Researcher: The target is TcrX, a putative bacterial transcriptional regulator: MHDMSSVPPAAGVTSRRILVVDDSVDGAQAMALLLKYDGHDTRTAHNGCEAVAEARAFIPEVVFLDIGLPDKNGYEVARELRSDPSLRDVVLVALTGWGTDEDRRKSKEAGFDHHFVKPVDVDAVESMLRNLDRAPTPS

The starting design is a 66-residue minibinder: PNDEEYTEMKREITELIDIAFDALRRSGSEEIRGAAIKAIWYLVQTRGLLQKGQERARRAARAAAQ

Predicted structure:
Amino acid sequence: MHDMSSVPPAAGVTSRRILVVDDSVDGAQAMALLLKYDGHDTRTAHNGCEAVAEARAFIPEVVFLDIGLPDKNGYEVARELRSDPSLRDVVLVALTGWGTDEDRRKSKEAGFDHHFVKPVDVDAVESMLRNLDRAPTPS
Amino acid sequence: PNDEEYTEMKREITELIDIAFDALRRSGSEEIRGAAIKAIWYLVQTRGLLQKGQERARRAARAAAQ
Repeated sequence: MHDMSSVPPAAGVTSRRILVVDDSVDGAQAMALLLKYDGHDTRTAHNGCEAVAEARAFIPEVVFLDIGLPDKNGYEVARELRSDPSLRDVVLVALTGWGTDEDRRKSKEAGFDHHFVKPVDVDAVESMLRNLDRAPTPS
Repeated sequence: PNDEEYTEMKREITELIDIAFDALRRSGSEEIRGAAIKAIWYLVQTRGLLQKGQERARRAARAAAQ
């Protein structure tokens, strides 16, 4: 039996700093578990204020953000993250209960790079993260 | 579904989550651990949807009683 934790990662596997923002503690923890299992350095936040504070401390490369936060509109959180020079290049991923054209337009206007409708498909998340690894070699 | 049915469905989903966590903790197989983690992710999302459905139904019932 091969245990991936005891074998060096295959070439091309990139660990990323990822922040998961969801007011559902169980939801954030389950997604963080998936991402940690995939080899990522993952932290969680459960409201908008925590999300901004943690992002400034952790400097994540990717943020998964549930739009329906209790203390701040998730679009407001995204705009705040984009306004911080140290976080402007972060990949922002919206998690929403609705996928209407208006919801997608609002997400794009707030600065989200990707938008997933719940229930979020694991394969879609993993595929999106793999595509970040395909940046061209500089030379 | 009525309120009792929502509560029972959430309980049943929680039992499945617990089973999947047990499989995750006990397995040395990467394949089984991966499947368990994915199952937990989908089950937790399902329970969240049931909770929101129950809250909506409770709110509607209170409004109808006034």

How does it sit?

Modeller: The structures and outcomes here are all computed, with nothing measured at the bench. The binder mainly uses its second helix. Its Ile37, Trp41 and Val44 cover a largely nonpolar target patch that includes Ala30, Met31, Leu33, Leu34, Tyr37 and Val122. Binder Gln45 hydrogen-bonds to the backbone of target Val120, and binder Arg47 forms a salt bridge with target Asp26.

Researcher: Is I37W an improvement over the starting design?

Modeller: No, it's a large predicted step backward. Binder Ile37 rests against target Leu33, Leu34 and Tyr37, whereas the tryptophan variant finds no reliable pose. The big ring probably cannot fit there.

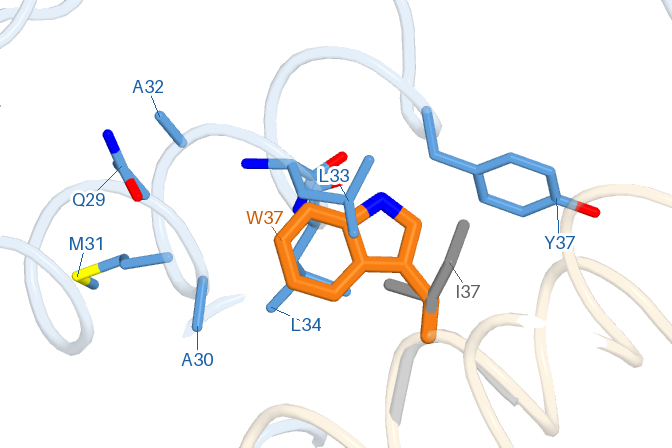
I37W is overlaid on the earlier pose near target Leu33, Leu34 and Tyr37, with the old side chain gray, the new one orange and target residues blue. Throughout, dashed lines are the polar contacts of just the one model drawn; the discussion ignores those that don't recur across predictions.

Researcher: Would R33K bind better or worse?

Modeller: Neither, it's predicted to be about the same. Binder Arg33 lies against target Tyr37, and lysine keeps the charge but only grazes the ring. That contact seems to matter little, and arginine stays.

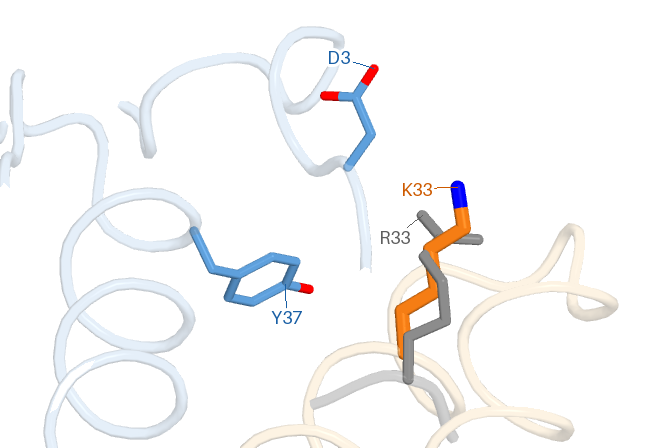
R33K is shown with target Asp3 and Tyr37.

Researcher: If the binder carried E31R, would binding get stronger?

Modeller: Yes, it's predicted to strengthen, making this the best design so far. Neither glutamate nor arginine at binder position 31 keeps a lasting hold on the target, so contacts don't explain the gain. The charge reversal might suit the acidic target at longer range.

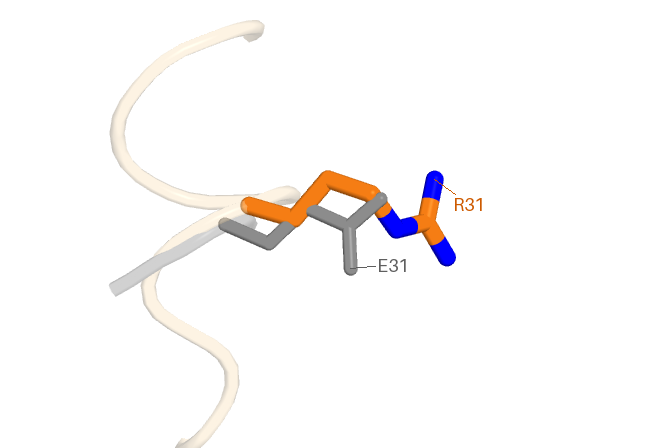
E31R is shown with no target residue near enough to draw.

Researcher: With Y42I+K52Q added, would you call it a stronger or weaker binder?

Modeller: Weaker, by prediction. Binder Tyr42 hydrogen-bonds to target Asp121 and the Val122 backbone, while isoleucine, lacking a hydroxyl, only brushes Val120 and Val122. Glutamine at binder position 52 also gives up lysine's contact with target Leu69. Either loss could be responsible.

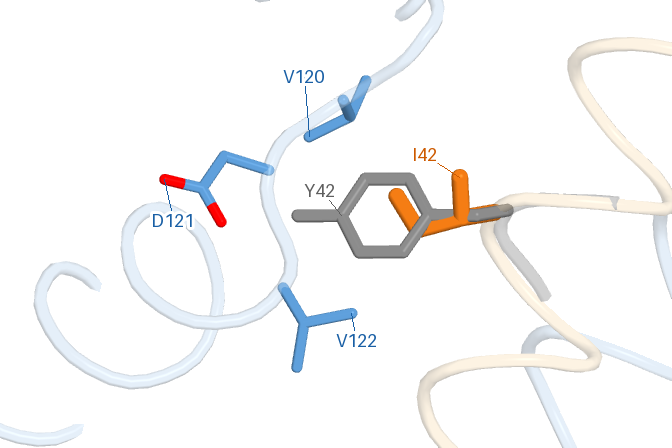
Y42I is shown with target Val120, Asp121 and Val122.

Researcher: Is L24F+E30M an upgrade over the best design so far?

Modeller: No, it's a predicted downgrade. Binder position 24 merely trades a faint touch on target Leu33 for one on Tyr37. Binder Met30 keeps the backbone hydrogen bond to Tyr37 but loses the one from glutamate's side chain. The added hydrophobic bulk apparently buys little packing.

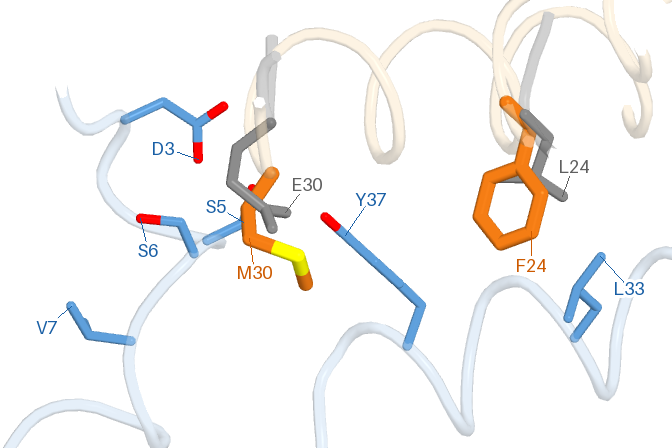
L24F+E30M is shown with target Leu33, Tyr37 and residues near the target's N-terminus.

Researcher: Does T46L+G48D improve recognition of the target?

Modeller: Yes, predicted recognition improves, and both join E31R in the best design so far. Neither original residue has a stable target contact. Now binder Leu46 meets target Pro119, and binder Asp48 hydrogen-bonds to target Ser24, despite the like charge of target Asp22 nearby. Both may extend the interface, but their contributions can't be separated.

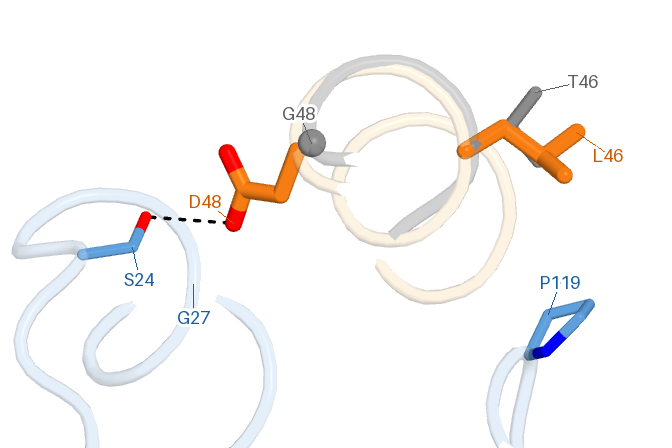
T46L+G48D is shown with target Ser24, Gly27 and Pro119.

Researcher: Is L49E an improvement on that design?

Modeller: No, it's a step backward in the predictions. Binder Leu49 leans on target Trp98 and Lys118. Glutamate gains a salt bridge to Lys118 but leaves Trp98, and binder Leu46 loses Pro119. An ion pair seems a poor exchange for that nonpolar packing.

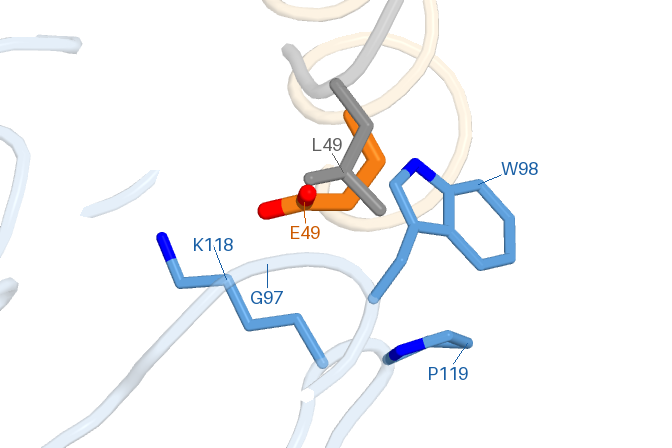
L49E is shown with target Gly97, Trp98, Lys118 and Pro119.

Researcher: Should I expect I37V+K52R to bind better or worse?

Modeller: Neither; expect about the same, so neither is kept. Binder Val37 reaches the same target Leu33, Leu34 and Tyr37 as isoleucine, suggesting a smaller branched residue suffices. Binder Arg52 swaps lysine's salt bridge with target Asp23 for one with Asp66, but approaches the target's positive Lys118. Binder Phe21 and Leu24 gain contact with Leu33, while Leu46 loses Pro119.

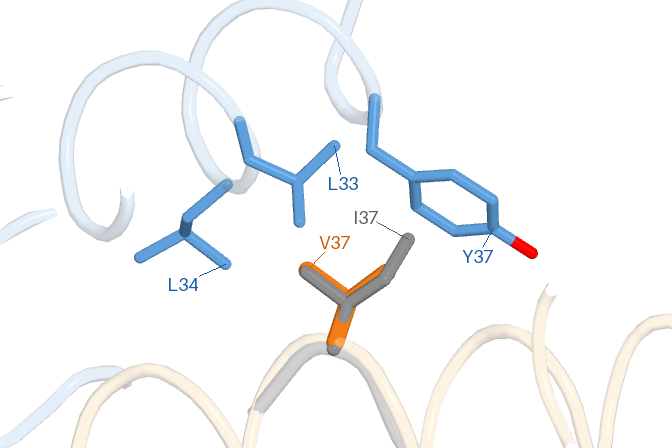
I37V is shown with target Leu33, Leu34 and Tyr37.

Researcher: If the binder carried I37W+W41D, would binding strengthen?

Modeller: No, it's predicted to weaken sharply, with no dependable pose. Binder Trp41 normally covers target Ala30, Met31, Leu34 and Val122, an unwelcoming surface for charged aspartate. But I37W alone already disrupts the pose, so this says little about W41D itself.

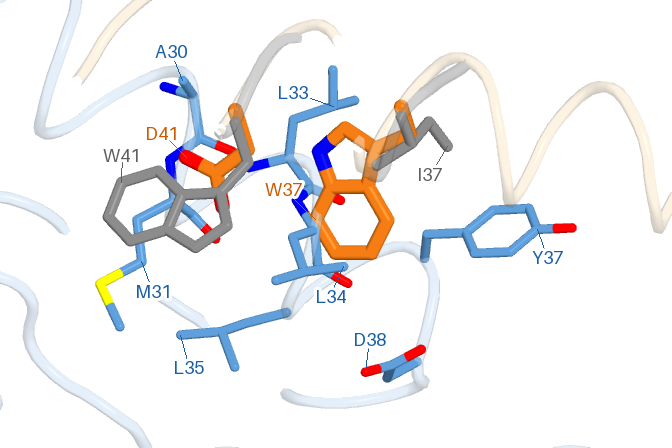
I37W+W41D is overlaid on the earlier pose near target Ala30, Met31, Leu33, Leu34 and Tyr37.

Researcher: Would W41D+V44A make a stronger or weaker binder?

Modeller: Much weaker, as modelled, and again no convincing pose emerges. Binder Val44 normally sits against target Asp26 and Ala30, next to Trp41. Shrinking both and adding a charge probably strips the interface of its hydrophobic center, though the blame can't be divided.

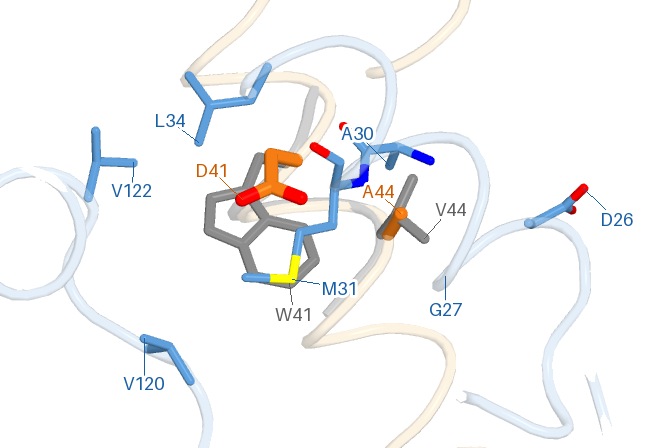
W41D+V44A is overlaid on the earlier pose near target Asp26, Ala30, Met31, Leu34 and Val122.

Researcher: Is K38R+R47Y an upgrade?

Modeller: No, it's a predicted sideways move, and isn't carried forward. Binder Arg38 keeps lysine's contact with target Val122 and adds salt bridges to Asp123 and Glu126, while binder Trp41 picks up target Val125. Binder Tyr47, however, forfeits arginine's salt bridge to target Asp26. Gain and loss may cancel, or both may be minor.

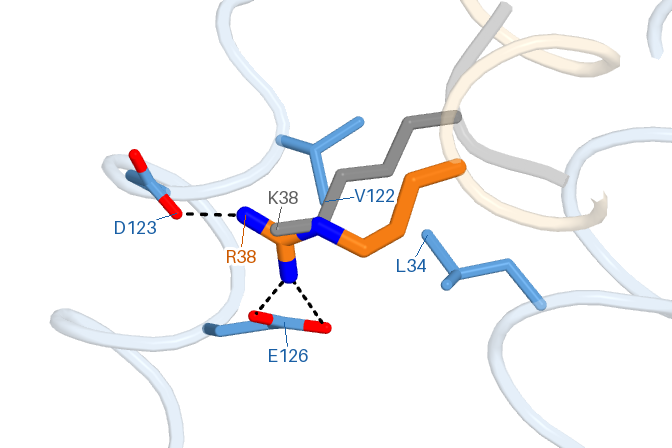
K38R is shown with target Leu34, Val122, Asp123 and Glu126.

Researcher: Does L49W confer better recognition?

Modeller: No, predicted recognition worsens. Tryptophan at binder position 49 still meets target Trp98 but lacks leucine's contact with Lys118, and binder Leu46 comes off target Pro119. Taken with L49E, this suggests the site prefers a medium-sized nonpolar side chain.

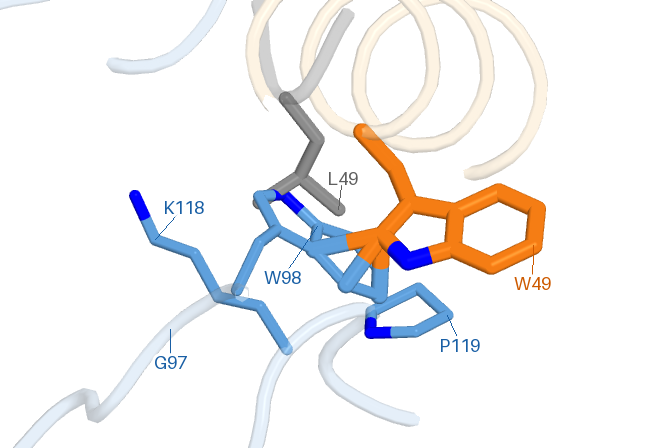
L49W is shown with target Gly97, Trp98, Lys118 and Pro119.

Researcher: Is D48E an improvement over the best design so far?

Modeller: No, it's computed to be a step backward. Binder Glu48 still hydrogen-bonds to target Ser24 near Asp22, and adds a hydrogen bond to the Gly27 backbone and a salt bridge to Lys118. Yet binder Leu46 loses target Pro119, and binder Lys52 loses target Asp23. The longer side chain may nudge its neighbors out of place.

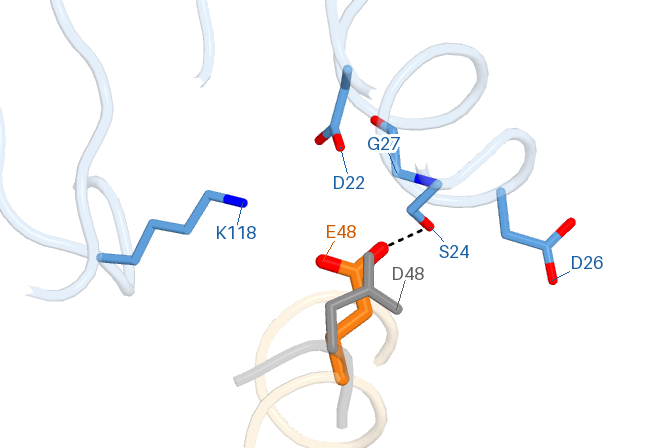
D48E is shown with target Asp22, Ser24, Gly27 and Lys118.

Researcher: Would R33N+V44A bind better or worse?

Modeller: Far worse; predicted binding drops steeply. Binder position 33 only skims target Tyr37 before and after, but Ala44 replaces valine's packing against target Asp26 and Ala30 with glancing contacts. The binder seems to shift: its Ile17 and Phe21 reach Asp26 and its Ile40 reaches Ala30, while its Glu30 and Leu46 lose their partners. V44A is the likelier cause, though it isn't tested alone.

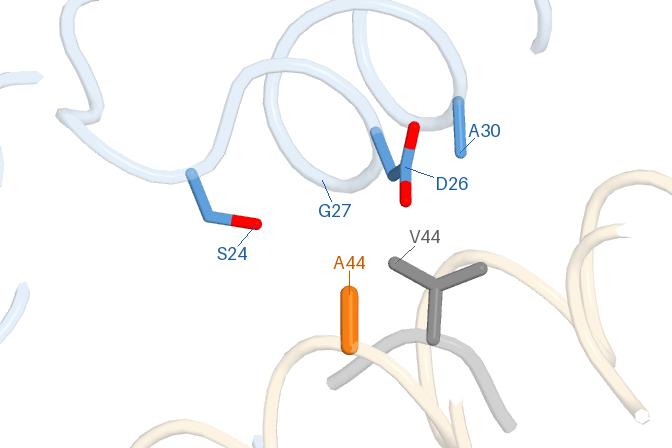
V44A is shown with target Ser24, Asp26, Gly27 and Ala30.

Researcher: If the binder carried G34W+W41L, would binding get stronger?

Modeller: Yes, it's predicted to get stronger, and this becomes the best design so far. Binder Gly34 offers only a backbone hydrogen bond to target Tyr37, whereas tryptophan spreads across target Leu34, Tyr37, Asp38, Val122 and Glu126. Binder Leu41 retains target Ala30 and Met31 and meets Val120, leaving Leu34 and Val122 to the new ring. Binder Gln45 also reaches target Lys118. The pair plausibly covers the patch more fully, but neither earns the credit alone.

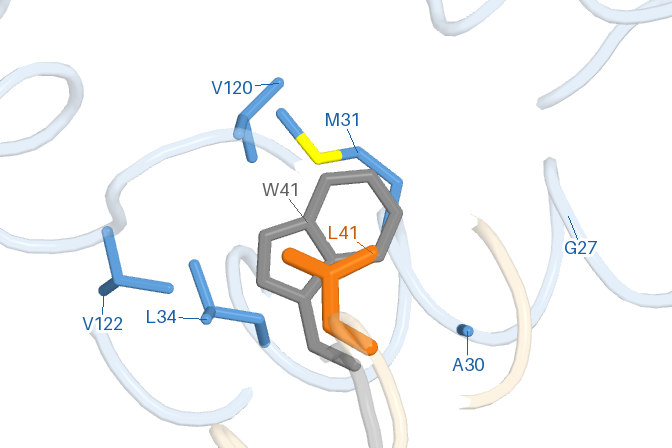
W41L is shown with target Ala30, Met31, Leu34, Val120 and Val122.

Researcher: With V44Y on top of that, is it a stronger or weaker binder?

Modeller: Much weaker, the predictions say. Binder Tyr44 touches target Asp26 and Ala30 just as valine does, and binder Phe21 gains target His2, so the contacts don't explain the drop. Given the alanine designs, this spot may need something close to valine's size.

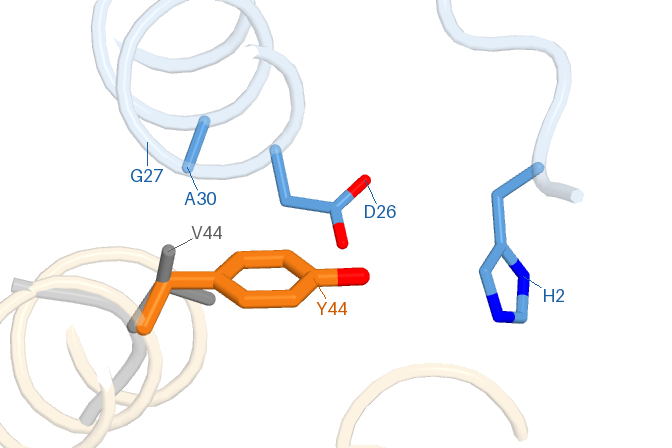
V44Y is shown with target His2, Asp26, Gly27 and Ala30.

Researcher: Which design is best overall?

Modeller: The one carrying E31R+G34W+W41L+T46L+G48D. It is predicted to bind far better than the start, with a well-defined modelled interface: PNDEEYTEMKREITELIDIAFDALRRSGSERIRWAAIKAILYLVQLRDLLQKGQERARRAARAAAQ

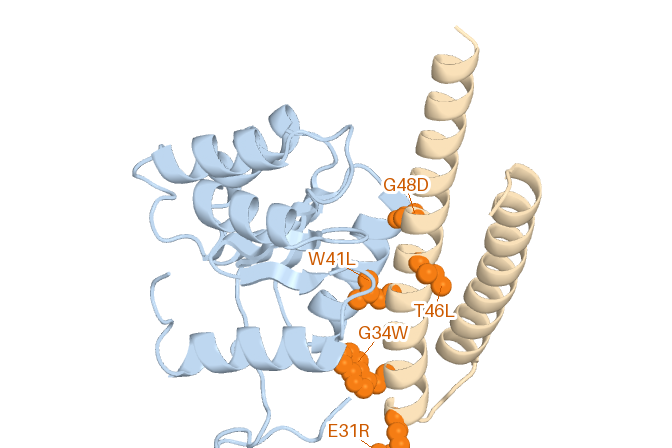
The final complex has the target in pale blue, the binder in pale orange and the side chains that differ from the start as orange spheres.

Researcher: So what does this target want from a binder?

Modeller: The predictions favor a helix with well-sized hydrophobic side chains over the target surface from Ala30 to Tyr37 and around Val120 and Val122. On the binder, that means a large aromatic at 34 paired with leucine at 41, a compact branched residue at 37, and valine at 44. Leucines at 46 and 49 continue the packing around target Pro119.

Polar contacts frame that core: binder Gln45 with the target's Val120 backbone, Arg47 with target Asp26, the short Asp48 with target Ser24, and Lys52 with target Asp23. Arginine is also favored at binder position 31, without direct contact.

The predictions argue against large aromatics at binder positions 37, 44 and 49, and against glutamate at 48 or 49. Aspartate at 41 and alanine at 44 look risky too, although both appear only in combinations. Extra salt bridges seem to offer little when they cost existing packing.